# Editing a minibinder against bacterial single-stranded DNA-binding protein

The target is a bacterial single-stranded DNA-binding protein: MATLNKVILIGNLGADPEIRETAAGNTVAQFSLATNEYRPNGEGTYEEHTEWHRIVLFGQAADTYGRMLSKGDRVFIDGRIQTRTWQDAEGNEHKIREIIAWQVRRLSNGMPAAKAAVNG

The starting minibinder is: DEDEKYKNVNLIIKANNNSLELSASEATKKEVKERLEKMGFTIEELEVLIELFEKYVKEEYYEEHKKLFKDIAEFLKEFLKEAEEEEKKKKKQ

A model of the two together, with the target as the first chain:
Amino acid sequence: MATLNKVILIGNLGADPEIRETAAGNTVAQFSLATNEYRPNGEGTYEEHTEWHRIVLFGQAADTYGRMLSKGDRVFIDGRIQTRTWQDAEGNEHKIREIIAWQVRRLSNGMPAAKAAVNG
Amino acid sequence: DEDEKYKNVNLIIKANNNSLELSASEATKKEVKERLEKMGFTIEELEVLIELFEKYVKEEYYEEHKKLFKDIAEFLKEFLKEAEEEEKKKKKQ
């Protein structure tokens, strides 16, 4: 049975990327990405819904984009969904959904949304 | 065939206040085209997406996925031509 796991997102960063290194010395960058959509509200009208995605980059792309990207930047993401499981101190399992990005591209129309508030 | 349904596919595209989620195996070619058109991609976005889907076609092993990717690439190329023509009309008016 053939399966497909592809996610394409165009959205805006919610905050500057966080950059860290794994124990093996590999660079990891993480950031949140907002996408919006109109959904029917059951009343015959539509409401805007914001979906937040946890984006993870590894390696050279993480180093490059982790430093280049800022809150509010508009980006194109090509990646896949990965659900990780971890256990807390009480032994409870938790699931965390991430988008593992194969490509990230900053789009020319991406403007930092938060910078205007500093001036005001 | 526009009435033919894609089966066994999961594809998510979220952009520009819209979403296309082909997580169900029941979307027709016509439905996919209409939903993509409503996403209102810019010319730059269309160019990036066309490049991506042509790459997906080359890399994909399964014919049903190739068909979906080929159809999407064709739709996006149509949208690109329309967007470029519309931009030219605005400049002349």

All structures and binding outcomes here come from prediction, and none has been measured.

## 1. What does reversing a charge at binder position 58 do?

Lys58Glu is predicted to leave binding about the same. Neither side chain, on the binder's second helix, makes lasting contact with the target, which probably explains the indifference. The starting sequence remains the working design.

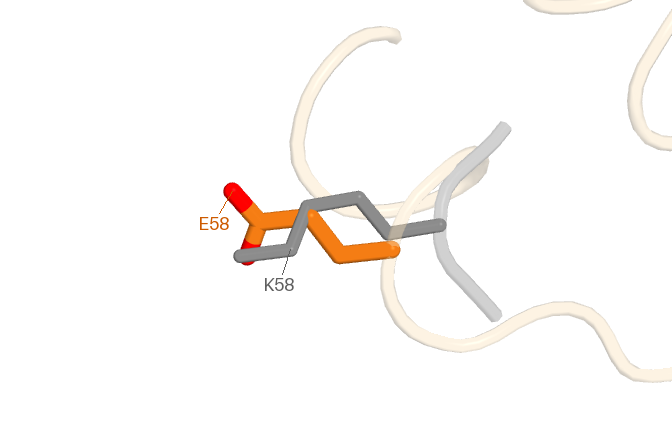
Lys58Glu, with the old side chain gray and the new one orange; target residues, blue in these close-ups, are too distant to appear here. Dashes in these pictures mark polar contacts in a single prediction; the text follows the consensus of the predictions, so the two can differ.

## 2. How does Val9Arg + Leu49Ala fare?

This mutant is predicted to bind worse and is dropped. The binder's loop residue Val9 rested on target Leu4, and its second-helix Leu49 on target Phe76. Adding charge at one greasy contact and trimming another could both cost something, but the new complex is too uncertain to tell.

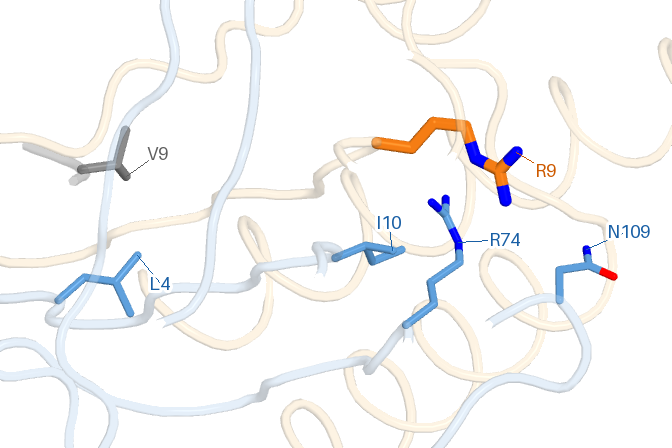
Val9Arg, overlaid on the earlier pose, with target Leu4, Ile10, Arg74 and Asn109.

## 3. What about a small polar residue at position 52?

Leu52Thr is predicted to improve binding and becomes the working design. Leucine on the second helix touched target Ile8, Phe76 and Asp78; threonine keeps only Phe76. Binder Tyr62 also loses target Ala2, and binder Phe69 loses target Lys6. Lost contacts do not explain a gain, though threonine may be a more comfortable neighbor for the charged Asp78.

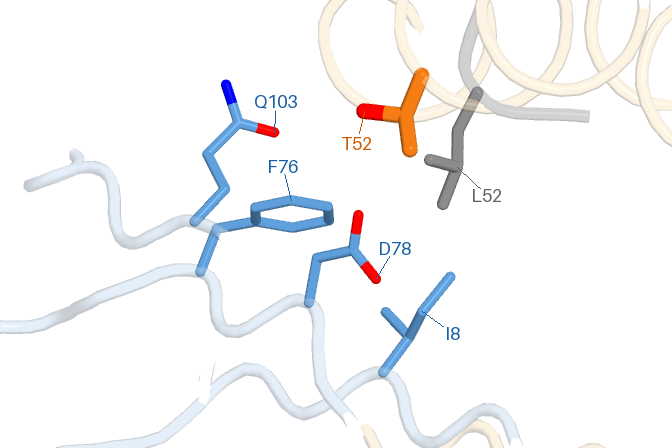
Leu52Thr with target Ile8, Phe76, Asp78 and Gln103.

## 4. What happens without a side chain at position 17?

Asn17Gly is expected to make little difference and is not kept. This binder loop residue stops packing against target Asn36 and Tyr38, and binder His65 loses target Ala2. The backbone hydrogen bonds to Asn36 and Tyr38 survive, suggesting that they matter more than the side chain.

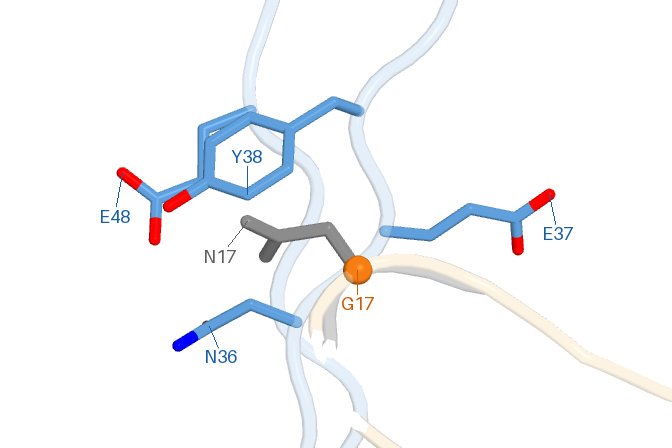
Asn17Gly with target Asn36, Glu37, Tyr38 and Glu48.

## 5. And with a ring at position 18?

Predicted binding hardly moves with Asn18Tyr, so the working design stands. On the binder's second strand, tyrosine only grazes target Asn36, as asparagine did. Binder Tyr62 and Phe69 regain target Ala2 and Lys6, without evident benefit.

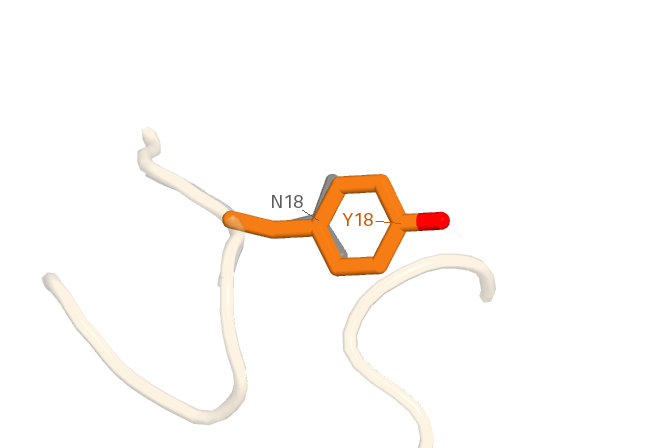
Asn18Tyr, with no target residue near enough to draw.

## 6. How does isoleucine do at position 17?

Asn17Ile is predicted to weaken binding and is set aside. Asparagine made backbone bonds to target Asn36 and Tyr38, whereas this mutant cannot be placed reliably. Since glycine is tolerated, the loop may need a backbone shape that a β-branched residue adopts poorly.

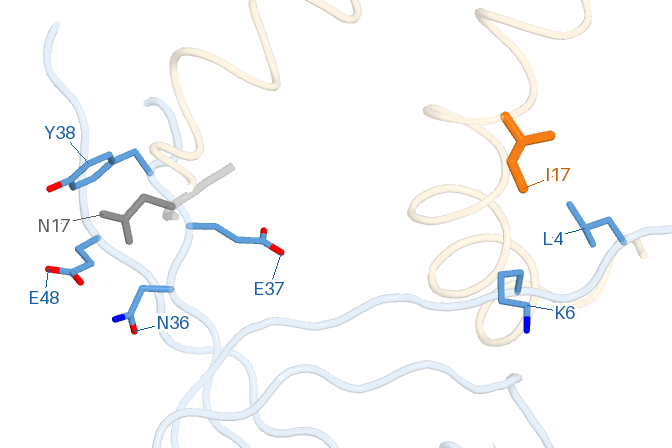
Asn17Ile, overlaid on the earlier pose, with target residues including Asn36, Glu37 and Tyr38.

## 7. What comes of Asn17Gly + Asn18Tyr + His65Tyr?

The combination is predicted to bind better, and all three edits enter the working design. Binder Gly17 keeps its backbone bonds, and Tyr18 now lies against target Tyr38. On the third helix, Tyr65 retains histidine's contacts with target Ala2, Thr3 and Leu4 and adds a hydrogen bond to the Ala2 backbone. Binder Tyr62 and Phe69 again recover target Ala2 and Lys6.

The first two edits were neutral singly, so it is tempting to credit Tyr65. It has not been tried alone, however, and the edits may cooperate.

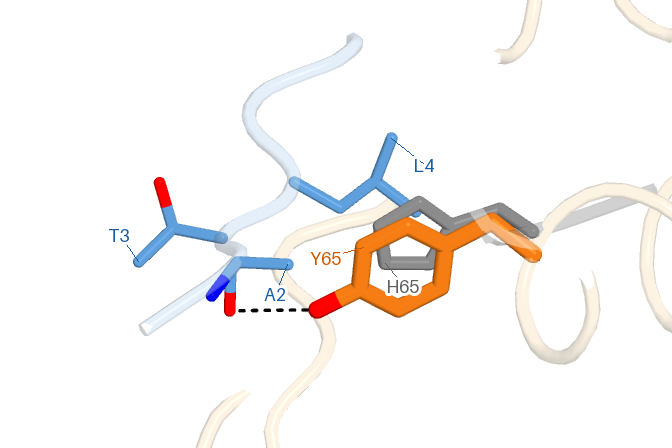
His65Tyr with target Ala2, Thr3 and Leu4.

## 8. Does it matter which basic residue sits at position 55?

Lys55Arg is predicted to bind about equally and is left out. Lysine on the second helix had no steady partner, while arginine forms a salt bridge with target Asp78. Binder Phe41 gains target Ile10, and binder Val9 loses target Leu4. The bridge may barely repay the cost of shedding water.

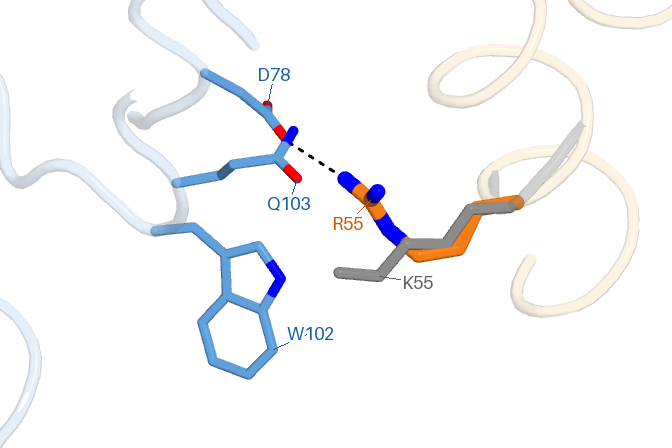
Lys55Arg with target Asp78, Trp102 and Gln103.

## 9. What does an acid do at position 11?

Leu11Asp is expected to hurt badly and is rejected. Leu11, on the binder's first strand, packed against target Lys6; with aspartate, no dependable arrangement emerges. Opposite charges might seem a natural match, but leucine probably uses lysine's hydrocarbon stem, and aspartate is also a poor strand former.

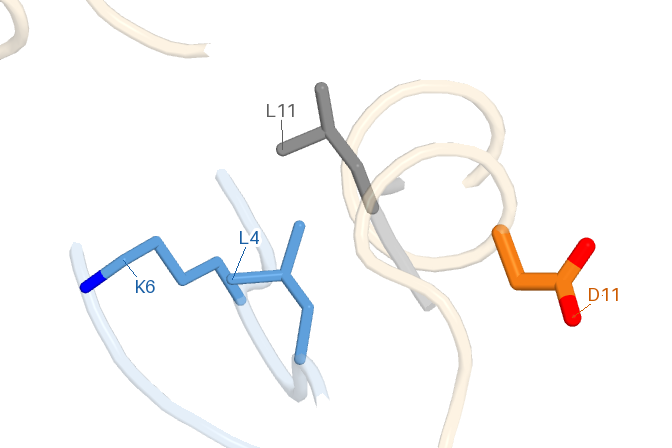
Leu11Asp, overlaid on the earlier pose, with target Leu4 and Lys6.

## 10. What about Leu11Glu + Leu68Phe?

This pair is predicted to bind far worse and is also discarded. Binder Leu11 lay on target Lys6, while third-helix Leu68 only brushed target Leu4. The mutant's placement is uncertain. The result fits a need for nonpolar character at position 11, although the phenylalanine could contribute.

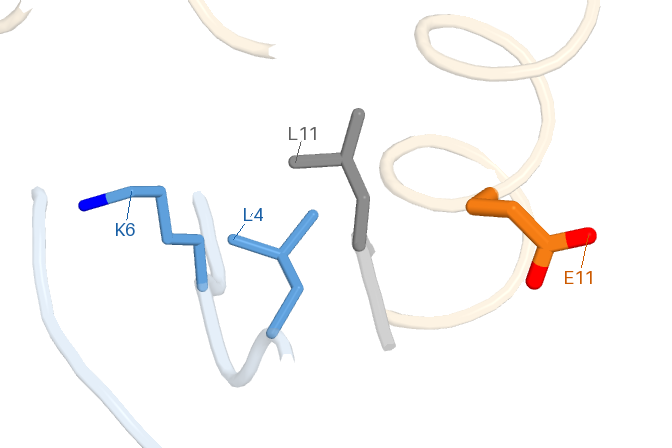
Leu11Glu, overlaid on the earlier pose, with target Leu4 and Lys6.

## 11. Where does Ile13Leu + Val48Ala + Tyr62Ala lead?

These edits are predicted to impair binding greatly, and none is kept. Binder Leu13 still meets target Ile8 from the first strand, and Ala48 still meets target Phe76 and Arg105 from the second helix. In the loop, Ala62 scarcely reaches target Ala2, where tyrosine had packed.

Binder Tyr61 and Tyr65 gain contacts near the target's N-terminus, while Val9 loses target Leu4 and Phe69 loses target Lys6. Smaller side chains may bury less surface, but no single edit can be blamed.

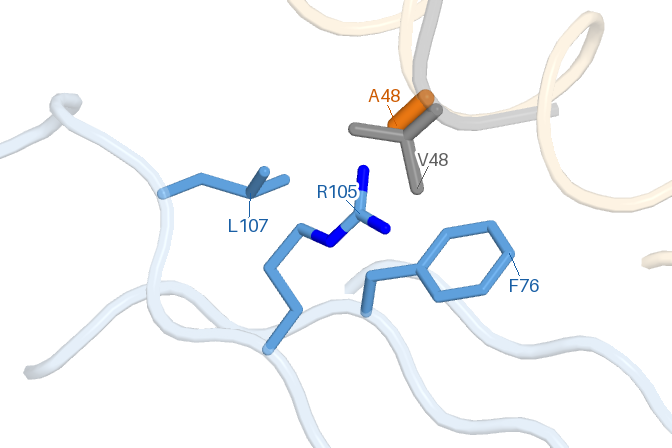
Val48Ala with target Phe76, Arg105 and Leu107.

## 12. How does Val9Ile + Glu44Trp + Glu51Tyr compare?

Binding is predicted to weaken sharply, so the working design stays. On the second helix, Glu44 hydrogen-bonded to the side chain and backbone of target Ser108; tryptophan gives that up, keeping target Leu107 and adding Ala113. Tyr51 loses glutamate's salt bridge to target Arg105, and binder Ile9 only skims target Leu4. The rings plausibly make poor substitutes for these polar partnerships.

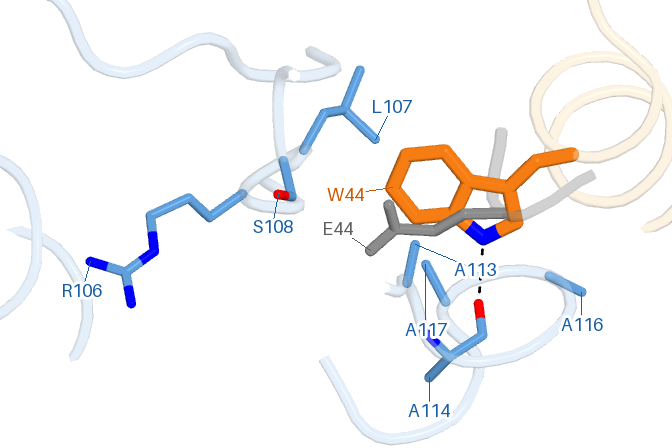
Glu44Trp with target residues including Leu107, Ser108 and Ala113.

## 13. What follows from Gly40Tyr + Glu44Ile + Val48Ile?

The mutant is predicted to bind much worse and goes no further. The binder's loop residue Gly40 had no steady target contact, Glu44 bonded to target Ser108, and Val48 sat against target Phe76 and Arg105. With no trustworthy model of this complex, lost hydrogen bonds, crowding and a strained loop all remain possible causes.

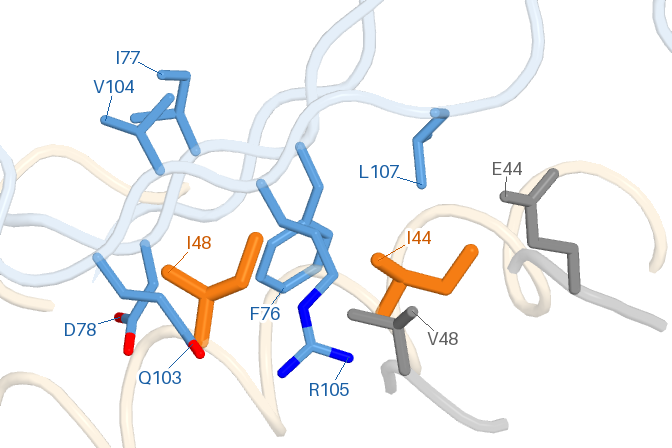
Glu44Ile + Val48Ile, overlaid on the earlier pose, with target residues including Phe76, Arg105 and Leu107.

## 14. And from Ala15Val + Glu44Ile?

This pair is expected to hurt severely and is dropped, again without a reliable complex. Ala15 on the first strand lay against target Ile10, where valine may be too bulky, and isoleucine cannot reproduce Glu44's side-chain bonding to target Ser108. Every mutant lacking Glu44 fares badly, though each carries other edits.

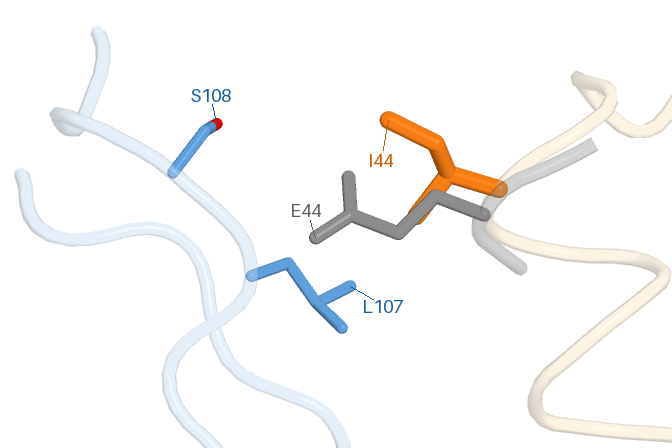
Glu44Ile with target Leu107 and Ser108.

## 15. What does trimming with Val9Ala + Phe69Leu do?

It is predicted to strengthen binding greatly, and both edits join the working design. Binder Ala9 has only a glancing contact with target Leu4, where valine packed. Third-helix Leu69 keeps target Leu4 but releases Lys6.

Elsewhere, binder Asn10 hydrogen-bonds to target Asn5, Glu59 forms a salt bridge with target Lys6, and Glu60 pairs backbones with target Ala2, which binder Tyr65 lets go. The smaller residues may together let the target's N-terminal stretch settle differently.

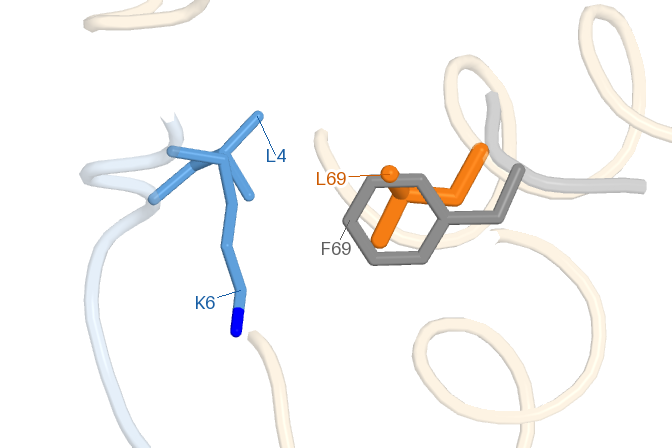
Phe69Leu with target Leu4 and Lys6.

## 16. How does isoleucine do at position 65?

Tyr65Ile is predicted to impair binding markedly and is not adopted. Isoleucine keeps tyrosine's contacts with target Thr3 and Leu4 and adds Ala2, while binder Lys55 bridges to target Asp78. However, binder Asn10 loses target Asn5, and binder Glu59 loses target Lys6. A flat ring here may support that polar network.

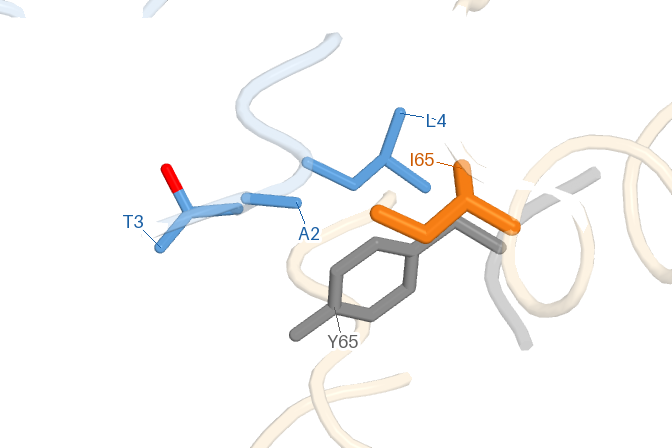
Tyr65Ile with target Ala2, Thr3 and Leu4.

## What does this target want from a binder?

The best design, predicted to bind far better than the start, carries Val9Ala + Asn17Gly + Asn18Tyr + Leu52Thr + His65Tyr + Phe69Leu: DEDEKYKNANLIIKANGYSLELSASEATKKEVKERLEKMGFTIEELEVLIETFEKYVKEEYYEEYKKLLKDIAEFLKEFLKEAEEEEKKKKKQ

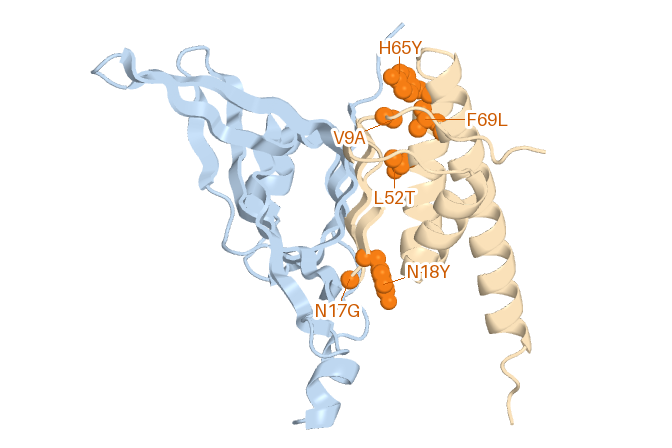
The final complex, with the target pale blue, the binder pale orange and the changed side chains as orange spheres.

The predictions favor a binder strand, positions 10 to 15, that pairs backbones with the target from Leu4 to Ile10. Nonpolar Leu11, Ile13 and Ala15 rest on target Lys6, Ile8 and Ile10. Binder position 17 bonds to target Asn36 and Tyr38 through its backbone and accepts glycine or asparagine.

On the second helix, they favor Val48, Leu49 and the small Thr52 against target Phe76. Around these, binder Glu44, Glu45 and Glu51 meet target Ser108, Arg74 and Arg105. Near the target's N-terminus, the preferred combination is tyrosine at binder positions 62 and 65 with smaller residues at 9 and 69.

The predictions argue against an acid at binder position 11, isoleucine at 17 or 65 and, less certainly, hydrophobic replacements for Glu44 or Glu51. Extra contacts alone are no guarantee of better predicted binding.